The target is a polysaccharide deacetylase from Cohnella, and the sequence used here may be only one domain of it. Enzymes of this family remove acetyl groups from sugar polymers. The binder is a minibinder of 69 residues.

Target sequence: MELERSPFVRQVRSPRKEIALTFDDGPDPVYTREVLSLLRQASGRATFFMIGQQMESYPDVVAEVAAEGHEIGNHTYSHPYLTRIGAAECREEIRKTQRLIRKLTGKGARLLRPPYLDVGEEVVRIAQEEGCTLAGAMNLEARDWEQPGASHIYERSLECAVPGSILLFHDGYGDRRQTVAAVAMLIEKLTGSGYKLVTASELIASATIEEGKMA

Starting binder sequence: HPLTEAEQEEIFLRLIRQDLEDDYGPAEPGDRLFIDARRENGTWIAEVMYRFRDGDRFRTVYLSYRMTF

Predicted structure:
């Protein structure tokens, strides 16, 4: 029996039916825009953890995401396993992407999601230096990057969808048709159940600060 | 005899508090600790938000913990 600790925020205690949908690996000129359309129809906001290289390739899509009030998070510059590179390289992967986010949107990201959720003490320290909270997710069993079918992605994500949850999807790097289909179904279900779609930073800021007790 | 769920929860929360104290020192006035613990499929899971004084400012960390008894 061993106590496991993670520096990731995956869920917060929310006093309201609020949930954060998050998307890794964009911007992508097709899939990111399809996700934007779904969010617009639902009057929702989300968080996009963008890769710096993709941001350089599609700065117009970055601007579209920001203009519609969504959050842009840091997903490193080149998507490496951060614990498998040296500390200086790790710092530059994160800081270069922060500079790009500031250039394109006017402010640095408040959230970092390490590629592969690969994290160690040095990554945590660098995130803190950059003013970033490390974002995890509740729906890791959805595994949308493995293309298990839109219904599987939807069902495994809905099982984790409670007030205060952060959910992970991918809007870039490969065929994301299944993800977009699953997200469309999920948005309809959540909004129909009274959920508000907020950015991950808004969700975290709404969290109860007082010590909770579980009976 | 096996631990009850209530006993498991108390041990889990105590270990979390000890781990936080080990890394960030004893709690001080003005610190805020929020722990939302639950049991899912035989595993205890907690989401933690800990706000504490670090020099002249407060610092907030977010952590999660898991444990199976």
């Amino acid at each position: 029996m061993e106590l496991e600790r993670s520096p990731f925020v995956r869920q917060v205690r929310s006093p309201r039916k609020e949930i954060a949908l998050t998307f890794d690996d964009g911007p992508d000129p097709v899939y990111t825009r399809e996700v934007l359309s779904l969010l617009r129809q639902a009057s929702g906001r989300a968080t996009f953890f963008m890769i710096g290289q993709q941001m350089e390739s599609y700065p117009d899509v970055v601007a579209e995401v920001a203009a519609e009030g969504h959050e842009i998070g840091n997903h490193t510059y080149s998507h490496p396993y951060l614990t498998r590179i040296g500390a200086a390289e790790c710092r530059e992967e994160i800081r270069k992407t922060q500079r790009l986010i500031r250039k394109l949107t006017g402010k640095g990201a408040r959230l970092l999601r390490p590629p592969y959720l690969d994290v160690g003490e040095e990554v945590v320290r660098i995130a803190q230096e950059e003013g970033c909270t490390l974002a995890g997710a509740m729906n890791l069993e959805a595994r949308d990057w493995e293309q298990p079918g839109a219904s599987h992605i939807y069902e495994r994500s809905l099982e984790c969808a409670v007030p205060g949850s952060i959910l992970l999807f991918h809007d870039g790097y490969g065929d994301r048709r299944q993800t977009v289909a699953a997200v469309a179904m999920l948005i309809e279900k959540l909004t129909g159940s009274g959920y508000k779609l907020v950015t991950a930073s808004e969700l975290i800021a709404s969290a109860t600060i007082e010590e909770g007790k579980m009976a | 005899h096996p631990l009850t769920e209530a006993e498991q929860e108390e041990i889990f929360l105590r270990l979390i508090r000890q781990d936080l104290e080990d890394d960030y020192g004893p709690a001080e006035p003005g610190d805020r600790l929020f722990i939302d613990a639950r049991r899912e499929n035989g595993t205890w899971i907690a989401e933690v938000m800990y706000r504490f004084r670090d020099g002249d400012r407060f610092r907030t960390v977010y952590l999660s913990y898991r444990m199976t008894f």

The site is built mainly from the target's N-terminal stretch, M1 to R13, where a short strand (E4, R5, S6) runs into a loop. Around it lie a helix carrying V124, R125 and Q128, and a loop near the C-terminus with K213, M214 and A215. The surface mixes greasy residues (L3, V9, V12, M214) with several positive charges (R5, R10, R13, R125, K213), and the exposed strand has backbone available for pairing.

Structures and outcomes alike are computed, so every effect on binding below is a prediction from models, not a measurement. Each variant is compared with the current lead, which at first is the starting design.

## Variant 1: R38→F

After R38→F, the predicted affinity for the target is far higher, and this variant becomes the current lead. Position 38 is in the binder's first strand. With arginine there, the starting design has no reliable modelled placement on the target, so its old contacts cannot be read. With phenylalanine, the model settles, and F38 sits against the target's Q11, V12 and R13. A likely reason is that an aromatic side chain suits V12, while an arginine brings a second positive charge close to R13.

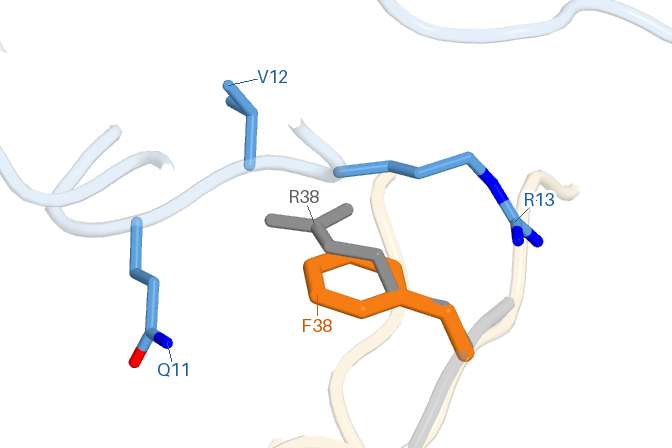
R38→F in close-up, with the old side chain gray, the new one orange and the target's Q11, V12 and R13 blue; the old binder is laid onto the new pose. Each close-up shows one of several predicted models, with close polar atoms joined by dashes; the discussion ignores those that don't recur across predictions.

## Variant 2: R66→K

Carrying R66→K, the binder is, in relation to the current lead, severely impaired in predicted binding, and the lead stays as it is. R66 is in the third strand, at the heart of the contact with the target's N-terminal strand. Its backbone pairs with that of the target's E4, its side chain lies against E4 and M138, and it hydrogen-bonds to Q11, all despite the like charge of R10 nearby. With K66 the modelled complex loses its dependable placement. Lysine keeps the positive charge, so charge alone does not explain the drop; its smaller capacity for hydrogen bonding may.

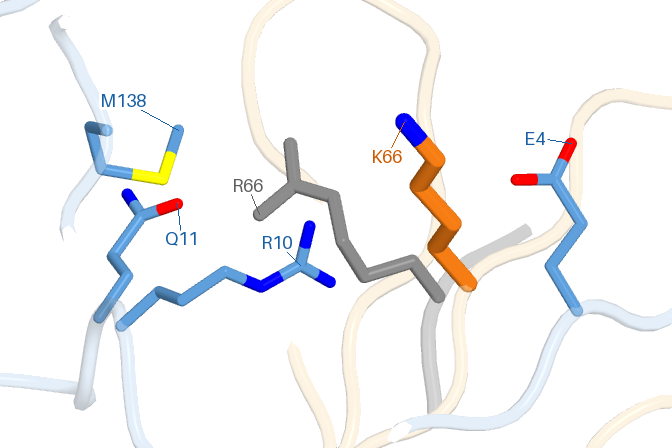
R66→K in close-up, with the target's E4, R10, Q11 and M138.

## Variant 3: D31→Y, I35→H, E47→Q

Effect on predicted affinity, D31→Y with I35→H and E47→Q: about none expected, so the lead is unchanged. Positions 31 and 35 are in the loop before the first strand, and neither has a steady contact in the lead. Y31 still has none, and H35 only grazes the target's K213. The clearer change is in the second strand, where E47 rests on V12. Q47 keeps that contact, adds V9, and its side chain hydrogen-bonds to the backbone of Q11. Elsewhere, S64 loses a side-chain hydrogen bond to the backbone of S6. The gains and losses may offset each other, but the variant cannot separate the three mutations.

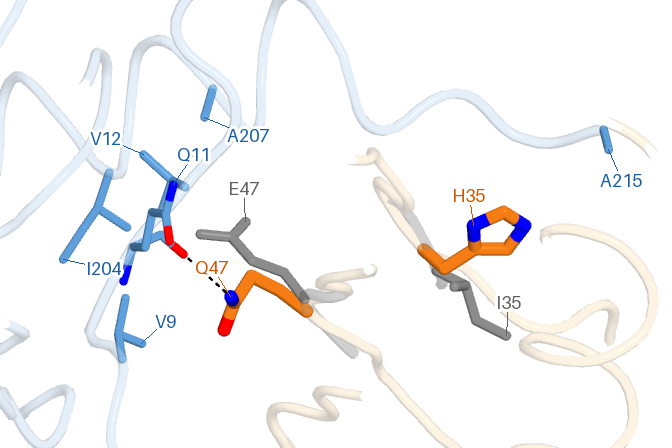
E47→Q and I35→H in close-up, with the target's V9, Q11, V12, I204, A207 and A215.

## Variant 4: D23→Q, Y62→F, F69→K

The predicted affinity conferred by D23→Q, Y62→F and F69→K trails that of the current lead by a wide margin, and none of the three is kept. In the lead, D23, in the first helix, forms a salt bridge with the target's R5. Y62, in the third strand, rests on V9, and F69, at the chain's end, makes slight contact with M1. The variant has no trustworthy modelled placement, so the new contacts are unknown. Losing the negative charge opposite R5 is a plausible contributor, but the three changes arrive together and the blame cannot be assigned.

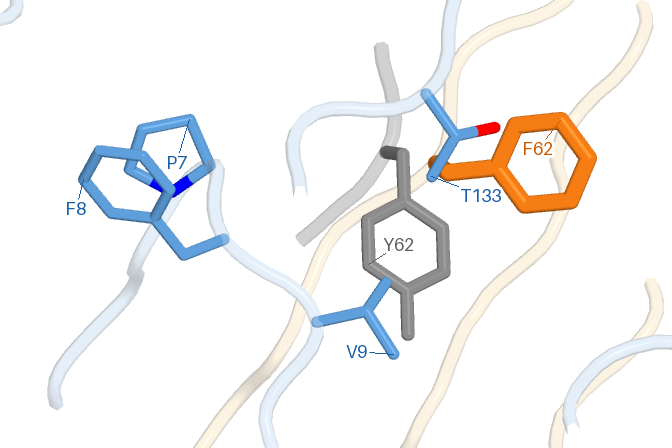
Y62→F in close-up, with the target's P7, F8, V9 and T133.

## Variant 5: D23→W, L33→Y, Y62→L

Together, D23→W, L33→Y and Y62→L are expected to weaken binding greatly, and the lead stands. D23 again gives up its salt bridge with the target's R5, this time to a large, uncharged aromatic. L33, in the loop before the first strand, has only light contact with M214 and A215, and Y62 has its place on V9. Once more the model finds no dependable arrangement to compare. Both variants that remove the D23 charge fare very badly, which fits a role for it opposite R5, yet both also change Y62, so neither mutation is isolated.

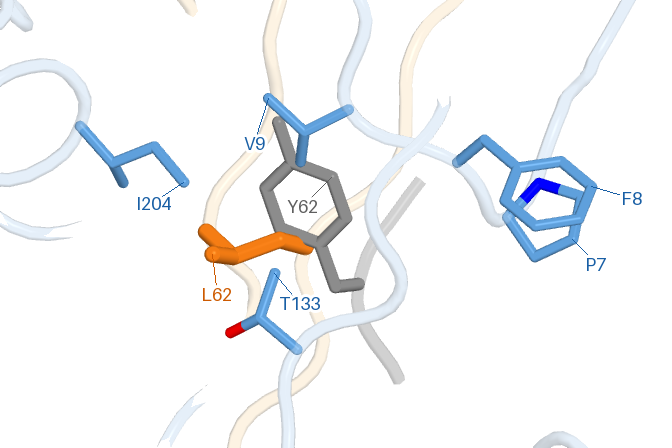
Y62→L in close-up, with the target's P7, F8, V9, T133 and I204.

## Variant 6: I35→H

After I35→H on its own, the predicted affinity for the target is far lower, and the mutation is not carried forward. Locally the new residue looks well placed: H35 hydrogen-bonds through its side chain to the backbone of the target's M214 and lies against that residue, where I35 has no steady contact. The losses are elsewhere. The backbone of A37 no longer hydrogen-bonds to R13, E47 comes away from V12, and S64 loses its hydrogen bond to the backbone of S6. Perhaps the new contact is gained at the expense of the rest of the interface. The same histidine costs little alongside Y31 and Q47, so its effect seems to depend on its surroundings.

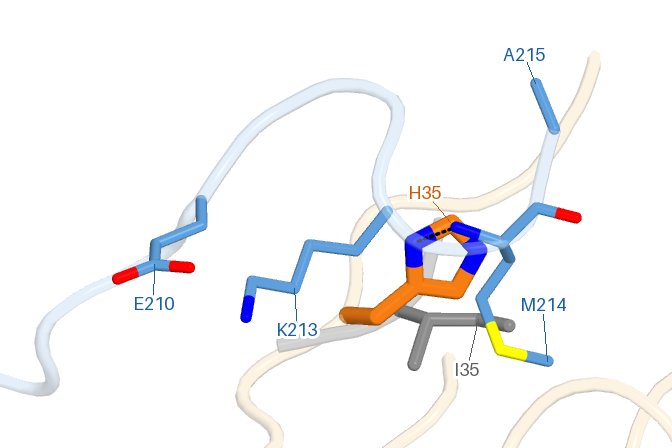
I35→H in close-up, with the target's E210, K213, M214 and A215.

## Variant 7: F69→Y

Carrying F69→Y, the binder is, in relation to the current lead, about unchanged in predicted binding, and F69 remains. This residue sits at the very end of the binder, beside the target's M1. The phenylalanine only brushes M1, while the tyrosine rests on it more fully. The two side chains are both aromatic and close in size, which probably explains why so little changes.

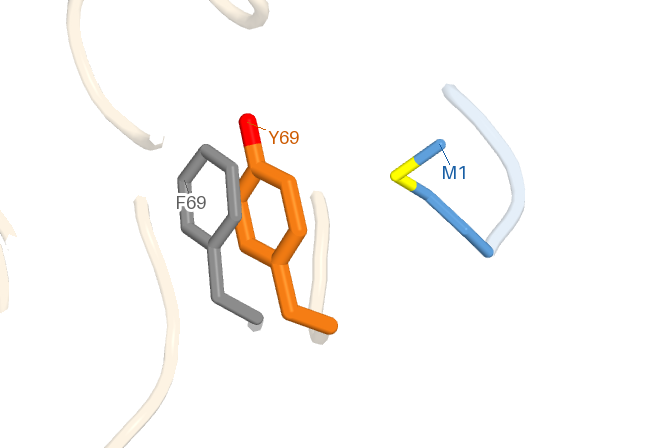
F69→Y in close-up, with the target's M1.

## Variant 8: R17→Q, D31→L, R66→K

Effect on predicted affinity, R17→Q with D31→L and R66→K: strongly detrimental, and the lead is kept. In the lead, R17, in the first helix, reaches the backbone of the target's A215 with a side-chain hydrogen bond. D31 has no steady contact, and R66 has its contacts with E4, Q11 and M138. The variant has no reliable modelled placement. R66→K does similar harm by itself, so it may well be enough to account for the result, which leaves R17→Q and D31→L unjudged.

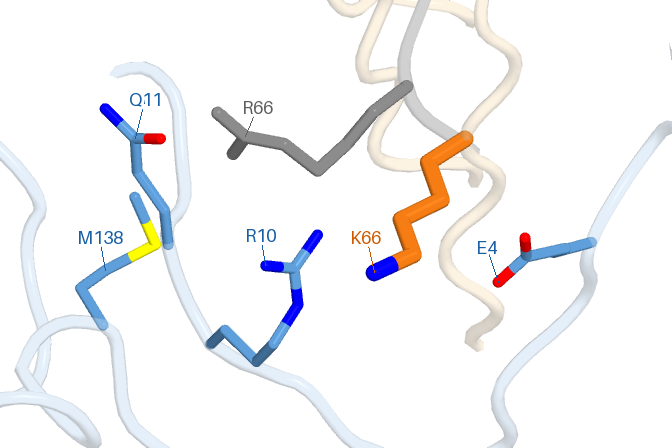
R66→K in close-up, with the target's E4, R10, Q11 and M138.

## Variant 9: D36→F

The predicted affinity conferred by D36→F trails that of the current lead by a wide margin, so D36 stays. This aspartate is in the loop just ahead of the first strand and forms a salt bridge with the target's R13. Phenylalanine has no charge to offer R13, and the model no longer holds a dependable pose. The lost charge pairing is the likeliest reason. F38, only two positions along, does well near the same arginine, so the need here seems specific to the position.

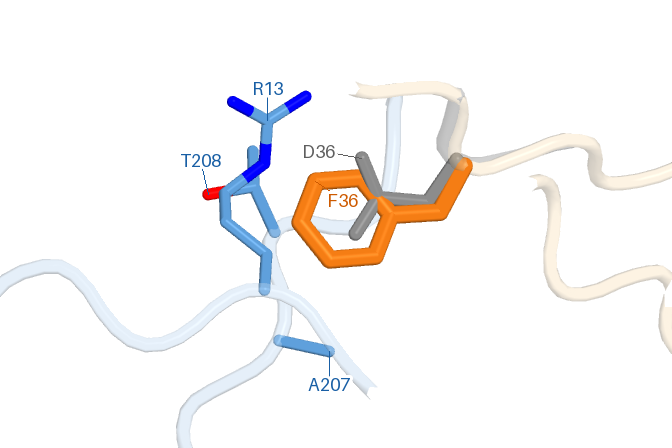
D36→F in close-up, laid onto the earlier design's pose, with the target's R13, A207 and T208.

## Variant 10: D19→Q

D19→Q is expected to weaken binding, and it is not adopted. D19 is in the first helix, where it both touches the target's R5 and forms a salt bridge with it. Q19 is similar in size and still touches R5, but it is neutral, so the salt bridge goes. Since the contact survives and the charge does not, the charge is probably what matters.

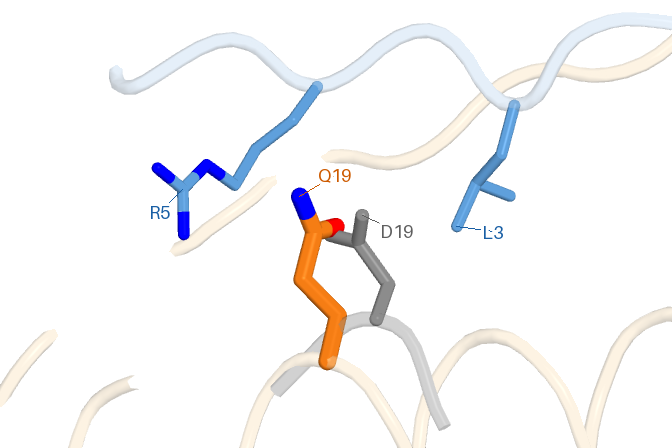
D19→Q in close-up, with the target's L3 and R5.

## Variant 11: E47→Q, M49→R, Y62→H

After E47→Q, M49→R and Y62→H, the predicted affinity for the target is higher, and all three mutations pass into the new current lead. Q47 keeps the place of E47 on the target's V12 and adds a side-chain hydrogen bond to the backbone of Q11. R49, also in the second strand, now lies against T208, where M49 has no steady contact. H62 stays on V9, as Y62 does. S64 loses its hydrogen bond to the backbone of S6. The extra contacts of Q47 and R49 may help, but the share of each mutation is unknown.

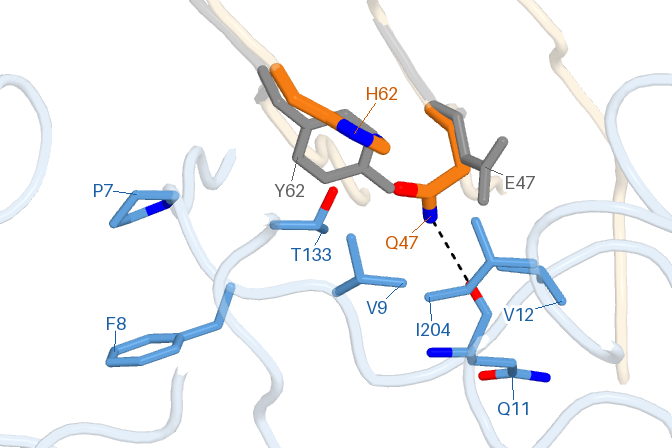
E47→Q and Y62→H in close-up, with the target's P7, F8, V9, Q11, V12, T133 and I204.

## Variant 12: S64→D

Carrying S64→D, the binder is, in relation to the current lead, impaired in predicted binding, and S64 is retained. In the third strand, S64 pairs backbone to backbone with the target's S6, and its side chain hydrogen-bonds to the backbone of F8. D64 keeps the pairing, lies against S6 and gains a salt bridge with R10, but the bond to F8 is gone. The new charge pairing apparently does not make up for what the small serine provides.

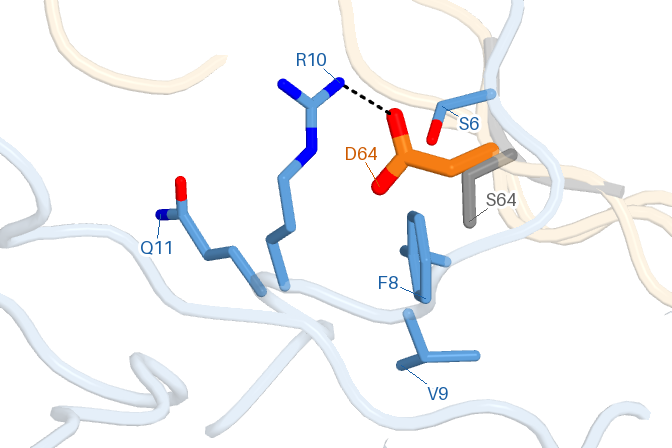
S64→D in close-up, with the target's S6, F8, V9, R10 and Q11.

## Variant 13: D31→Y

Effect on predicted affinity, D31→Y: beneficial, and Y31 joins the current lead. Neither residue has a steady contact with the target from this loop. Small shifts appear elsewhere: D23 now also rests on the target's R5 and R59 on Q128, while R66 moves off R10. The contacts do not explain how a residue away from the interface brings about the gain.

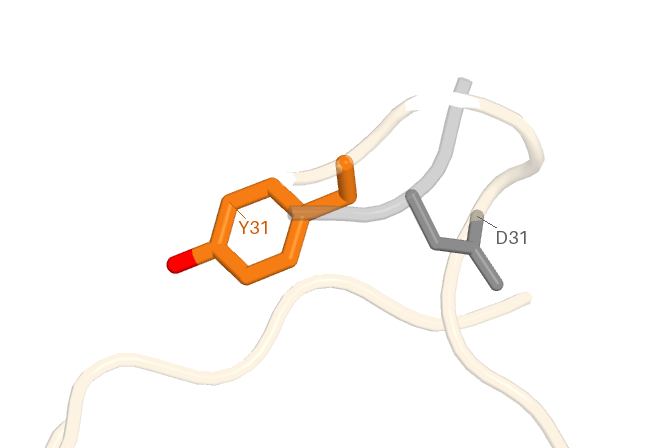
D31→Y in close-up; no target residue is close enough to be drawn.

## Variant 14: F38→R

The predicted affinity conferred by F38→R trails that of the current lead by a wide margin, and F38 stays. This restores the arginine of the starting design in a binder that has since changed at four other positions. F38 rests on the target's V12 and R13; with R38 the model again loses its reliable placement. As before, the likely reasons are the lost aromatic contact and a positive charge set near R13.

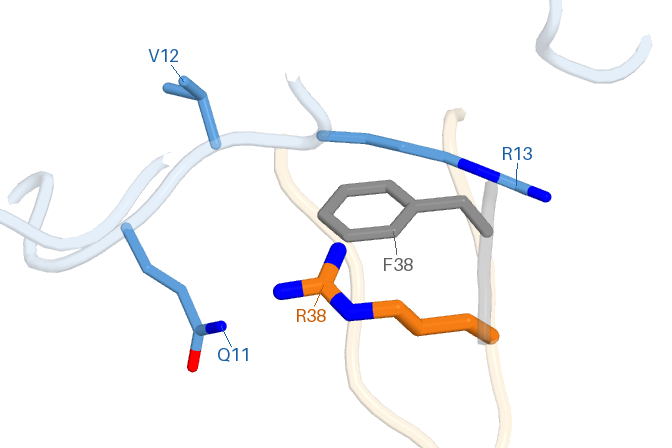
F38→R in close-up, with the target's Q11, V12 and R13.

## Variant 15: I35→T

I35→T is expected to weaken binding, and it is not kept. In this lead, I35 rests on the target's A215, whereas T35 has no steady contact. D19 picks up L3 and L33 picks up M214, but D23 moves off R5 and E40 off V162. Threonine is smaller and more polar than isoleucine, which probably makes it a poorer partner for A215.

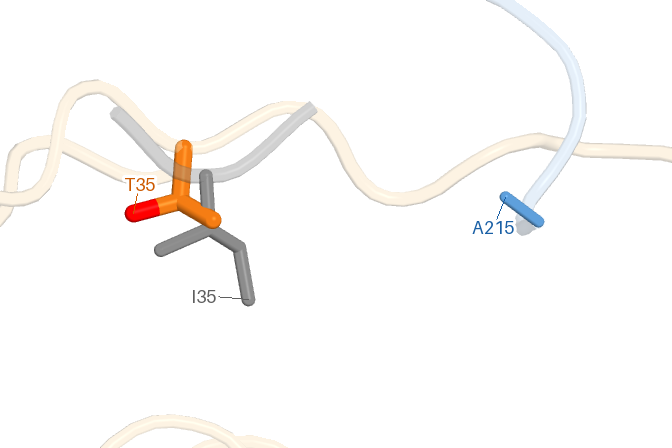
I35→T in close-up, with the target's A215.

## Variant 16: R17→E, Y24→F, D54→Q

After R17→E, Y24→F and D54→Q, the predicted affinity for the target is lower, and the lead is unchanged. R17 lies against the target's A215, and E17 loses that contact. D54, in the second strand, has a salt bridge with R125 that the neutral Q54 cannot form. F24, in the first helix, sits more fully on R5 than Y24 does, but D23 leaves R5 and R66 loses its hydrogen bond to Q11. The missing salt bridge may contribute, though no single mutation can be held responsible.

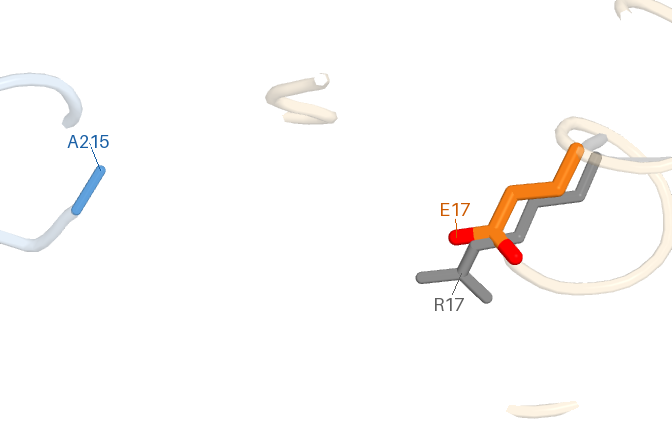
R17→E in close-up, with the target's A215.

## Variant 17: F12→N

Carrying F12→N, the binder is, in relation to the current lead, severely impaired in predicted binding, and F12 remains. This phenylalanine, in the first helix, rests on the target's L3. Asparagine is smaller and polar, a poor match for a leucine, and the model no longer gives a dependable pose.

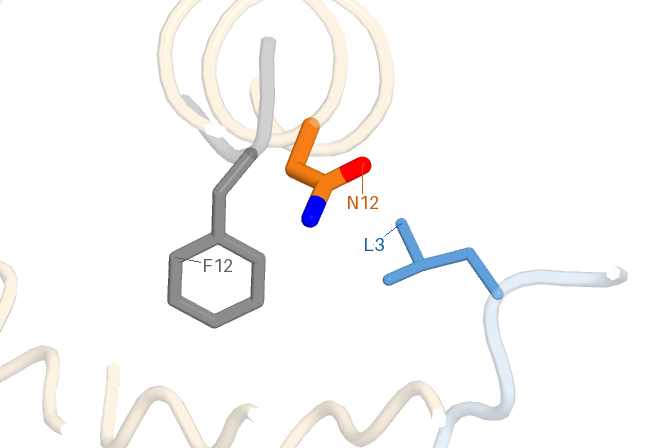
F12→N in close-up, with the target's L3.

## The final design

The best design overall is the lead from variant 13. It carries D31→Y, R38→F, E47→Q, M49→R and Y62→H, and its predicted binding is far better than that of the starting design.

Final binder sequence: HPLTEAEQEEIFLRLIRQDLEDDYGPAEPGYRLFIDAFRENGTWIAQVRYRFRDGDRFRTVHLSYRMTF

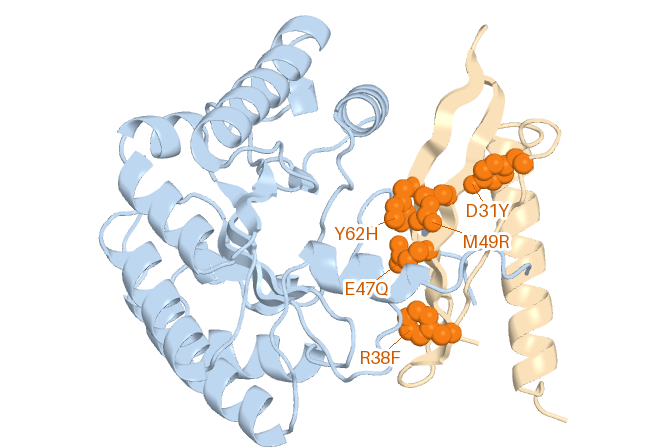
The whole final complex, with the target pale blue, the binder pale orange and the side chains that differ from the start shown as orange spheres.

## What this target wants from a binder

The predictions favor a binder whose third strand pairs with the target's N-terminal strand, through the backbones of S64 and R66. Position 66 wants arginine, as even lysine fails there, and position 64 wants a small polar residue that can also reach the backbone of F8.

Around that strand, greasy contacts need greasy side chains. Position 12 favors an aromatic against L3, and position 38 an aromatic against V12 and R13. Position 35 favors isoleucine over threonine, while histidine is harmful alone but tolerated in one combination. At position 69, phenylalanine and tyrosine are about equal.

The target's arginines call for acids in particular places: D19 opposite R5 and D36 opposite R13. D23 opposite R5 and D54 opposite R125 probably belong with them, though they are changed only in combination. An acid is not welcome everywhere, as S64→D shows beside R10.

Glutamine at 47, arginine at 49 and histidine at 62 are favored as a set, with their separate merits unresolved. Tyrosine at 31 is favored too, for reasons the contacts do not show. The things to avoid are an arginine at position 38, neutral replacements for D19 and D36, and a polar residue in place of F12.